# Antibody Fv substitutions against a DUF4404 family protein

The target was a DUF4404 family protein from Streptomyces: MSVQDLRHRLESLRERLDEQPALAPREREEIRALIDKIEDRLRTGDTTSHSGLTHGVSLSAERFEADHPGVAGALRGIGVALANIGI

The starting Fv, with VH and VL each numbered sequentially, was: VH: DVQLVESGGGLVQPGGSRKLSCAASGFTFSKKRIHWVRQAPEMGLEWVAYISGRTGRAYYGDTVKGRFTISRDNPKNTLFLQMTSLRSEDTAMYYCARGRLTPDGGLISMAYWGQGTSVTVSS VL: NIMLTQSPSSLAVSAGERVTMSCKSTQSLFDIFENINKLAWYQQKPGQSPKLLIYWASNRDSGVPDRFTGSGSGTDFTLTINSVQPEDLAVYYCHQGLFPYTFGGGTKLEIK

This is the structural model for those sequences.
Amino acid sequence: MSVQDLRHRLESLRERLDEQPALAPREREEIRALIDKIEDRLRTGDTTSHSGLTHGVSLSAERFEADHPGVAGALRGIGVALANIGI
Amino acid sequence: DVQLVESGGGLVQPGGSRKLSCAASGFTFSKKRIHWVRQAPEMGLEWVAYISGRTGRAYYGDTVKGRFTISRDNPKNTLFLQMTSLRSEDTAMYYCARGRLTPDGGLISMAYWGQGTSVTVSS
Amino acid sequence: NIMLTQSPSSLAVSAGERVTMSCKSTQSLFDIFENINKLAWYQQKPGQSPKLLIYWASNRDSGVPDRFTGSGSGTDFTLTINSVQPEDLAVYYCHQGLFPYTFGGGTKLEIK
Repeated sequence: MSVQDLRHRLESLRERLDEQPALAPREREEIRALIDKIEDRLRTGDTTSHSGLTHGVSLSAERFEADHPGVAGALRGIGVALANIGI
Repeated sequence: DVQLVESGGGLVQPGGSRKLSCAASGFTFSKKRIHWVRQAPEMGLEWVAYISGRTGRAYYGDTVKGRFTISRDNPKNTLFLQMTSLRSEDTAMYYCARGRLTPDGGLISMAYWGQGTSVTVSS
Repeated sequence: NIMLTQSPSSLAVSAGERVTMSCKSTQSLFDIFENINKLAWYQQKPGQSPKLLIYWASNRDSGVPDRFTGSGSGTDFTLTINSVQPEDLAVYYCHQGLFPYTFGGGTKLEIK
């Protein structure tokens, strides 16, 4: 369940990125890179160090809070889902 | 204008197979998540599956996992549902549906619906 | 999966009357990260496909008359039609947008 929930949240964030013109290109690429890193972890099953990835997602959410609260909220949900599945 | 047109329904025997199509127009198909939703007279509305626009990754409801395959042909703006091992409980009207973003970037799951195509699984 | 229970299953009223129908979920539909209730209402008139009326519990979709009002939060949601019109004859479904998606069983509205 938690892996499918995480993947669904990643799909939803990708859709927001594709259709949110207010994001700067650099911000958009930063979030895409995070998504890609999470997807790579899911594909490989690598659980050796997940705290750095979860922390990076949390920091990204904080950075987006003021100007992009919807994106920040989506990132927080992804961070919690990551923590719950241990990657 | 967003349009979704389903086709390919009909009568099929239990254990049989059928492939449904959904022709899309009026939006950038390759970027959009598209859903199949079905409606049986006694079971009401049930979400069947969706397929991501960007990744092409598919997600299924529990009742159809392993039997149905959702796919897309982006150059032809067409969504498909390949159904196999059909059962009487798969008898339904099948709709395709697309979400919408609000101006503030929120996601509405199923804002646009097609007219449906009917599948009847019967001996 | 999150189950949605709608009540009543059917009702009949006279034009001009106020109608209230309920949708209850087995889990909260409030997304604390996005601060929204992921509950939608759909109208399905005879022979037609579903049409979105209300998204996020209380937001009318474009073109939906003001007589339709969505309310509630968490697990309890209500659709109200303040002055029912003959064209409101339909089945009304609630839908939850927390994955995986589910629908309520519907409330059939008839006009006497």

All structures and outcomes below were computed rather than measured, by predicting each complex and assessing its interface.

Mutant 1. VH lysine 32 to serine, tyrosine 50 to phenylalanine and serine 52 to arginine together scored far below the parent sequence. In the parent, VH Lys32 formed a salt bridge with target Glu19, while VH Tyr50 and Ser52 hydrogen-bonded to target His8 and Glu11, respectively. The mutant could not be placed reliably, so lost hydroxyls, lost charge and crowding by arginine were all possible causes.

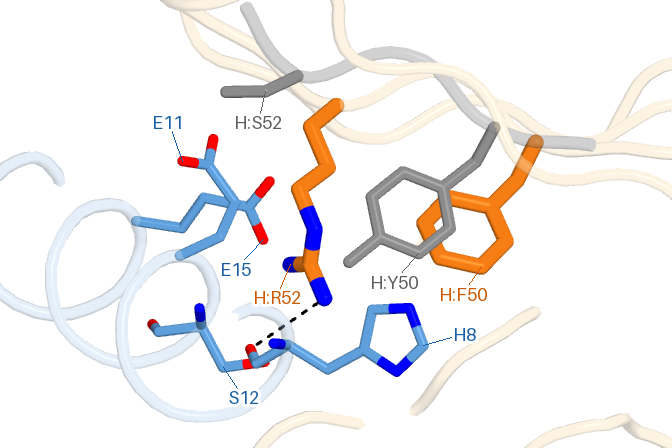
VH serine 52 to arginine and tyrosine 50 to phenylalanine, with old side chains gray, new ones orange, and target His8, Glu11, Ser12 and Glu15 blue. Here and below, any dashes link polar atoms that lie close in one sampled model; a bond that most other predictions lack is treated as absent in the text.

Mutant 2. VL tyrosine 101 to arginine was predicted to weaken binding greatly. The tyrosine had only grazed target His8, and no dependable arrangement emerged for arginine. So light a contact did not explain the loss, although an aromatic ring may have been needed to support the surrounding loops.

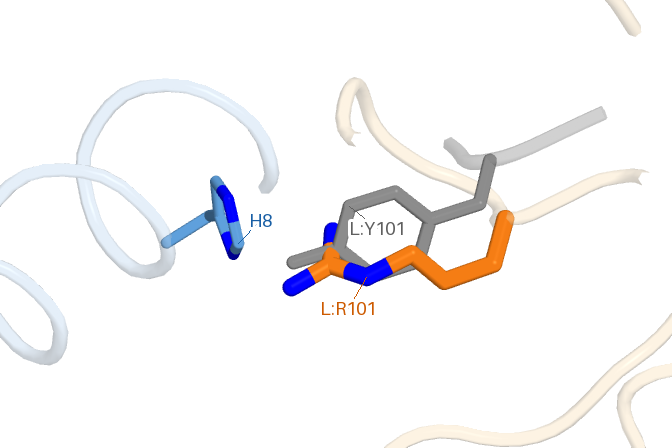
VL tyrosine 101 to arginine, beside target His8.

Mutant 3. VH lysine 32 to asparagine, tyrosine 50 to threonine and tyrosine 59 to lysine were predicted to destabilize the complex severely. VH Tyr59 had lain against target Gln4, Arg7 and Glu11, hydrogen-bonding to the glutamate. Removing this ring, the ring at target His8 and the salt bridge to target Glu19 probably stripped away much of the fit, though the new geometry was uncertain.

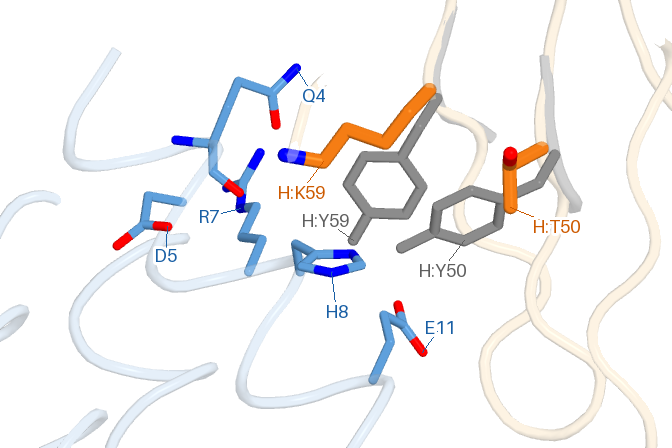
VH tyrosine 59 to lysine and tyrosine 50 to threonine, overlaid on the parent's pose near target Gln4, Arg7, His8 and Glu11.

Mutant 4. With VH threonine 55 to lysine, arginine 57 to glycine and glycine 105 to phenylalanine, the Fv was expected to be a weaker binder. VH Thr55 had hydrogen-bonded to target Glu11, VH Arg57 had paired with target Glu11 and Glu39, and VH Gly105 had made a backbone hydrogen bond to target Arg16. No trustworthy structure showed which interactions survived.

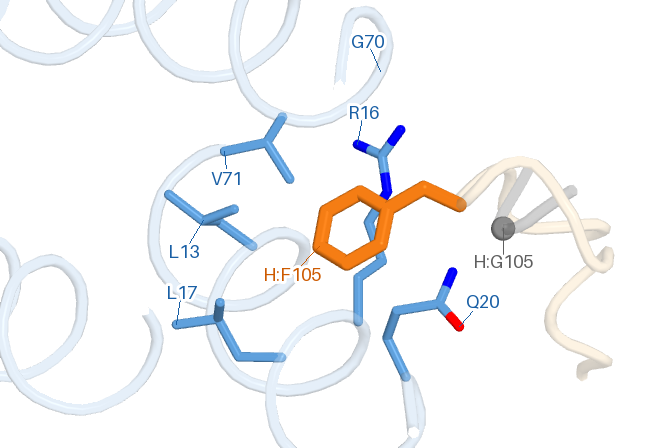
VH glycine 105 to phenylalanine, among target Leu13, Arg16, Leu17, Gln20, Gly70 and Val71.

Mutant 5. VH threonine 55 to valine, tyrosine 59 to arginine and leucine 107 to alanine scored far below the parent sequence. The binding mode was unresolved, but valine lacks the hydroxyl suited to target Glu11, and arginine may have been repelled by target Arg7. Alanine would also cover less of target Ser12, Glu15 and Arg16 than leucine had.

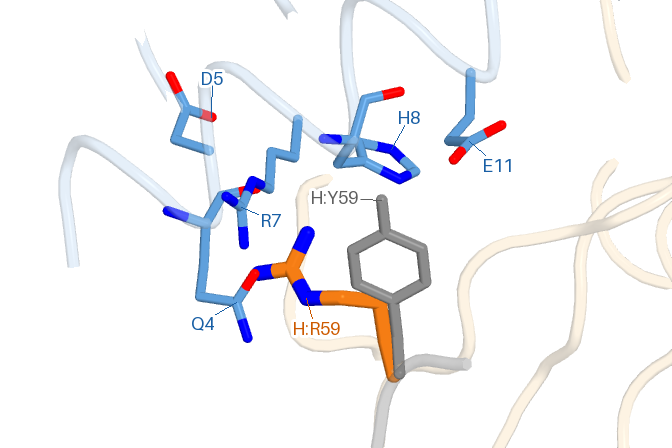
VH tyrosine 59 to arginine, overlaid on the parent's pose near target Gln4, Arg7 and Glu11.

Mutant 6. VH tyrosine 50 to leucine and threonine 55 to tyrosine were predicted to weaken binding sharply. Leucine could not supply the hydrogen bond to target His8, and tyrosine may have been too large for threonine's place beside target Glu11 and Arg14. Neither explanation could be checked, as the modelled placement was unreliable.

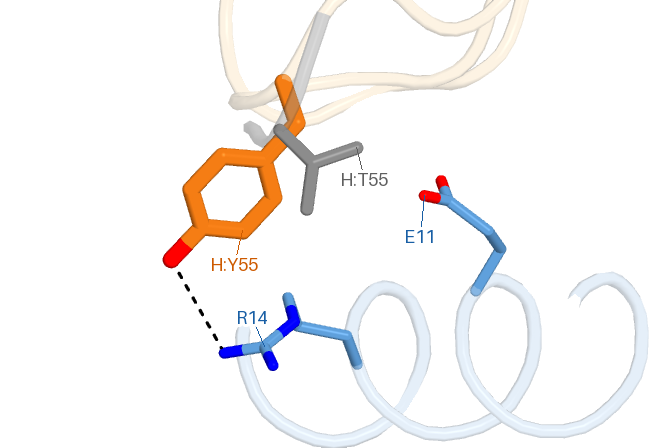
VH threonine 55 to tyrosine, beside target Glu11 and Arg14.

Mutant 7. VH arginine 54 to valine scored about level with the parent sequence and was not kept. This CDR-H2 arginine had sat near the like charges of target Arg14 and Arg32. Valine brushed target Arg14 and Asp18, and VH Thr55 gained packing against target Glu11. Relieving the apparent repulsion was not enough by itself.

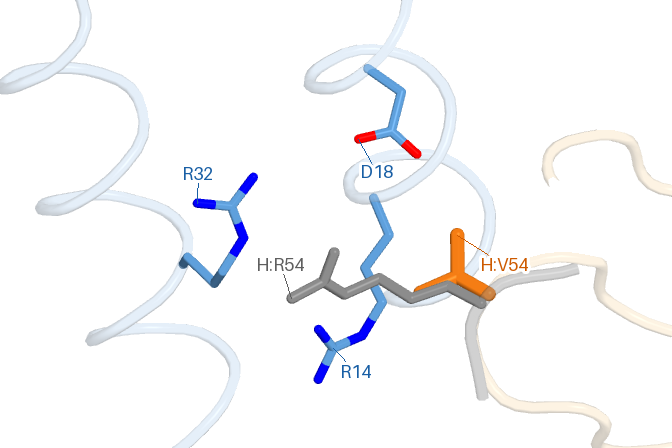
VH arginine 54 to valine, near target Arg14, Asp18 and Arg32.

Mutant 8. VH lysine 32 to arginine, VH arginine 57 to leucine and VL glutamate 34 to aspartate were predicted to destabilize the complex. The substitutions at VH 32 and VL 34 kept their charges but altered their reach toward target Glu19 and Arg16, respectively. Leucine gave up the charge that had paired with target Glu11 and Glu39. The new contacts were uncertain, and no single substitution could be blamed.

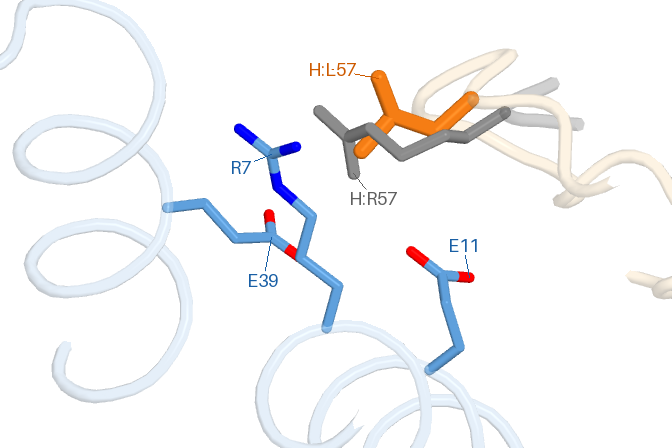
VH arginine 57 to leucine, near target Arg7, Glu11 and Glu39.

Mutant 9. VH arginine 57 to lysine was expected to give a weaker binder. Although the charge was preserved, the Fv found no well-defined position. Arginine's longer reach and broad guanidinium group probably spanned target Glu11 and Glu39 better than lysine's amine could.

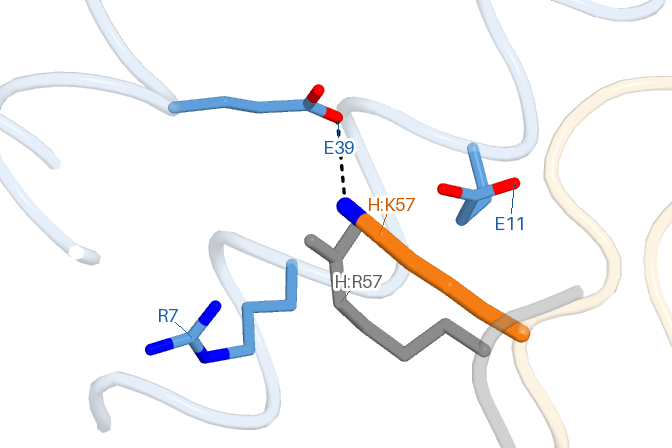
VH arginine 57 to lysine, near target Arg7, Glu11 and Glu39.

Mutant 10. VH arginine 33 to tyrosine scored far below the parent sequence. This CDR-H1 arginine had hydrogen-bonded to target Ser12 and formed a closely packed salt bridge with target Glu15. Tyrosine's contacts could not be assigned, but a rigid, neutral ring was presumably a poor partner for the carboxylate.

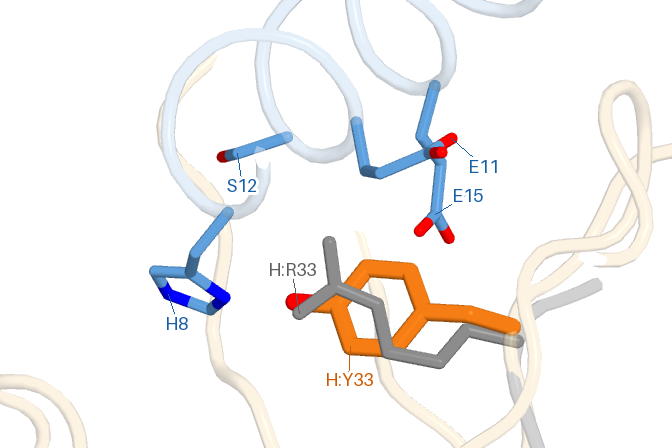
VH arginine 33 to tyrosine, with target His8, Glu11, Ser12 and Glu15.

Mutant 11. VL tyrosine 101 to phenylalanine left predicted binding essentially unchanged and was not kept. Phenylalanine rested more fully against target His8, while VL Phe99 gained contact with target Gln4 and VH Arg54 with target Asp18. Set beside mutant 2, this suggested that the ring mattered and its hydroxyl was dispensable.

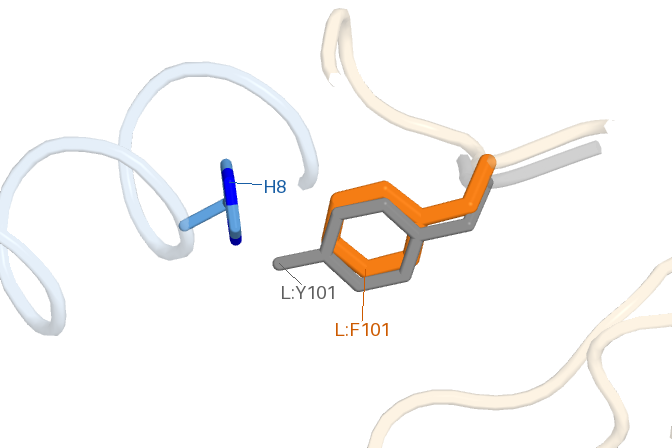
VL tyrosine 101 to phenylalanine, beside target His8.

Mutant 12. VH leucine 107 to isoleucine scored about the same as the parent sequence, which was retained. Isoleucine stayed against target Ser12 but lost leucine's contacts with target Glu15 and Arg16, suggesting that the exact packing of this CDR-H3 residue was not critical.

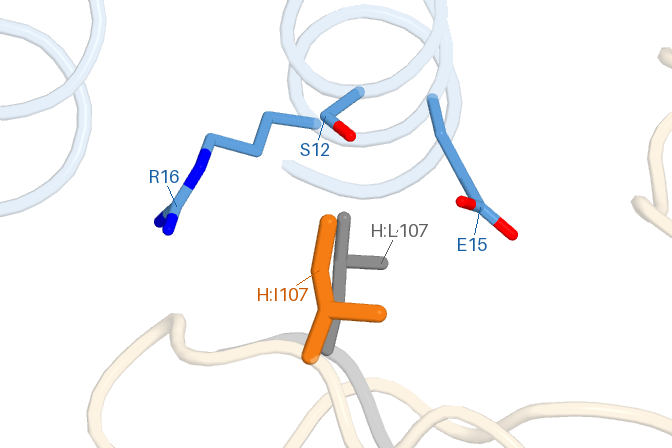
VH leucine 107 to isoleucine, with target Ser12, Glu15 and Arg16.

Mutant 13. VH arginine 33 to proline was predicted to weaken binding. Like tyrosine, proline could not replace the salt bridge to target Glu15, and it yielded no reliable complex. Both results pointed to a need for arginine, though the contacts did not explain why proline cost less.

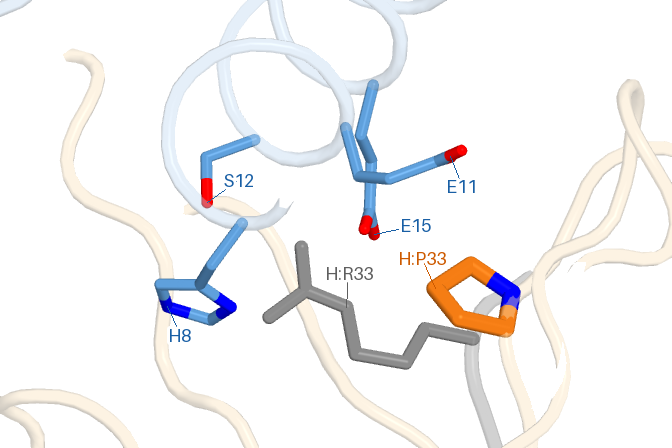
VH arginine 33 to proline, with target His8, Glu11, Ser12 and Glu15.

Mutant 14. After VH tyrosine 50 to serine, tyrosine 59 to tryptophan and glycine 106 to aspartate, a much weaker binder was expected. The tyrosines that had hydrogen-bonded to target His8 and Glu11 were gone, and an acid replaced a flexible glycine that had skimmed target Arg16. The structure was uncertain, but any new attraction to that arginine evidently did not compensate.

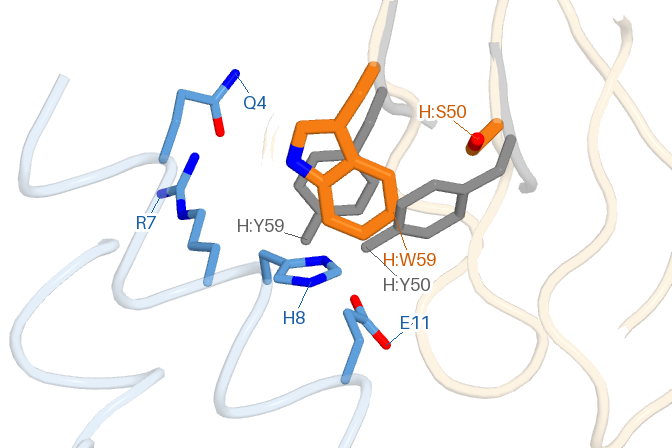
VH tyrosine 59 to tryptophan and tyrosine 50 to serine, overlaid on the parent's pose near target Gln4, Arg7, His8 and Glu11.

Mutant 15. VH arginine 54 to valine, leucine 101 to arginine and glycine 106 to glutamine were predicted to strengthen binding, and this became the parent sequence. VH Val54 lay against target Glu15 and Asp18. In CDR-H3, VH Arg101 kept leucine's packing with target Glu19 and added a salt bridge to it, despite approaching target Arg16, which VH Gln106 touched only lightly. VH Thr55 shifted its packing from target Arg14 to Glu11, and VH Leu107 lost its packing with target Ser12. Since valine alone had been neutral, the gain probably involved the CDR-H3 substitutions, whose shares could not be separated.

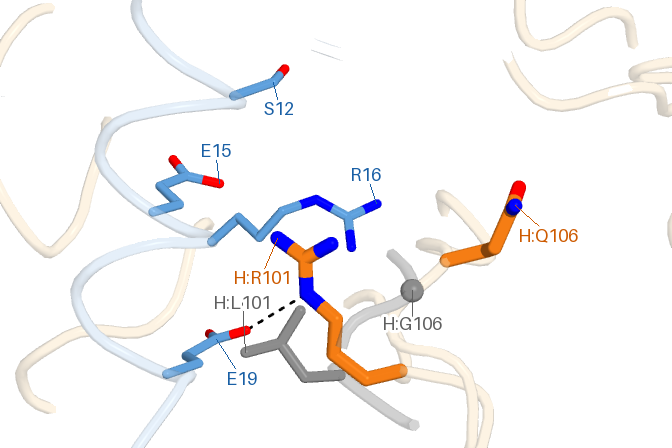
VH leucine 101 to arginine and glycine 106 to glutamine, with target Ser12, Glu15, Arg16 and Glu19.

Mutant 16. VH arginine 100 to isoleucine scored above the parent sequence and was carried forward. Neither residue made a persistent contact with the target, but neighbouring VH Arg101 no longer sat close to target Arg16. The benefit was probably indirect, through a reshaped or less positive CDR-H3.

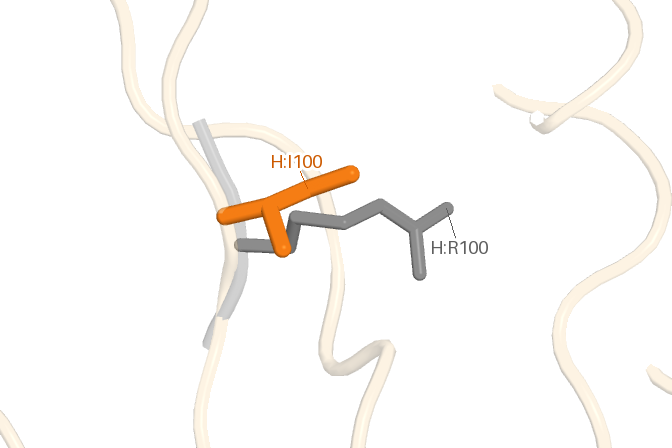
VH arginine 100 to isoleucine, with no target residue near enough to draw.

Mutant 17. VL lysine 38 to tyrosine and tyrosine 101 to phenylalanine were predicted to stabilize the complex, and both were kept. VL Phe101 again settled against target His8, whereas neither residue at VL 38 engaged the target consistently. The salt bridge from VL Glu34 to target Arg16, seen in the starting design, reappeared, and that from VH Arg101 to target Glu19 was lost. Removing lysine's charge may have freed VL Glu34, but phenylalanine had been neutral only in an earlier parent, so the credit remained shared.

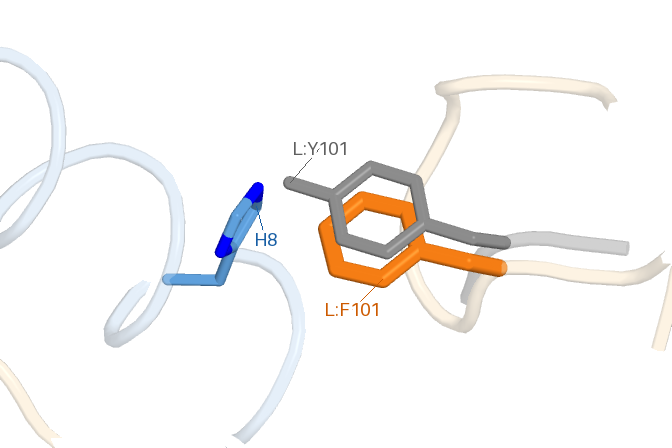
VL tyrosine 101 to phenylalanine, next to target His8.

The best design was mutant 17, which was predicted to bind far more strongly than the starting Fv and had a confidently modelled interface. It carried VH Val54, Ile100, Arg101 and Gln106, with VL Tyr38 and Phe101.

Its sequence was: VH: DVQLVESGGGLVQPGGSRKLSCAASGFTFSKKRIHWVRQAPEMGLEWVAYISGVTGRAYYGDTVKGRFTISRDNPKNTLFLQMTSLRSEDTAMYYCARGIRTPDGQLISMAYWGQGTSVTVSS VL: NIMLTQSPSSLAVSAGERVTMSCKSTQSLFDIFENINYLAWYQQKPGQSPKLLIYWASNRDSGVPDRFTGSGSGTDFTLTINSVQPEDLAVYYCHQGLFPFTFGGGTKLEIK

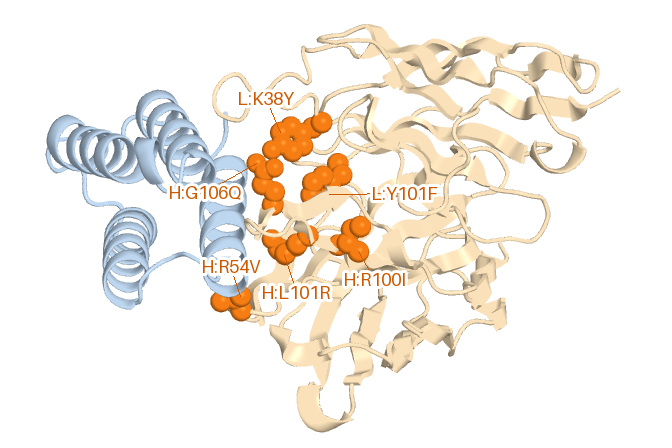
The whole final complex, with the target pale blue, the binder pale orange and side chains that differ from the start as orange spheres.

Overall, the predictions favored a binder that matched the acidic face of the target's first helix. That meant arginine at VH 33 for target Glu15 and at VH 57 for target Glu11 and Glu39, with hydroxyl-bearing VH Ser52, Thr55 and Tyr59 around target Glu11. VH Arg101 also suited this face, finally pairing with target Glu15 while lying against target Glu19, and acidic VL Glu34 complemented target Arg16.

Aromatic rings supplied much of the remaining interface. VH Tyr50, VL Phe99 and VL Phe101 surrounded target His8, and VL Phe33, which was never varied, covered target Gly73, Arg76, Gly77 and Val80.

The predictions disfavored replacing VH Arg33, replacing VH Arg57 even with lysine, and putting arginine at VL 101. Every combination that removed VH Tyr50, Thr55 or Tyr59 also scored lower, although none of these was tested alone. Positive charge appeared useful where it met a target carboxylate, and the best design had uncharged side chains at VH 54, VH 100 and VL 38, where the original charges had formed no salt bridge with the target.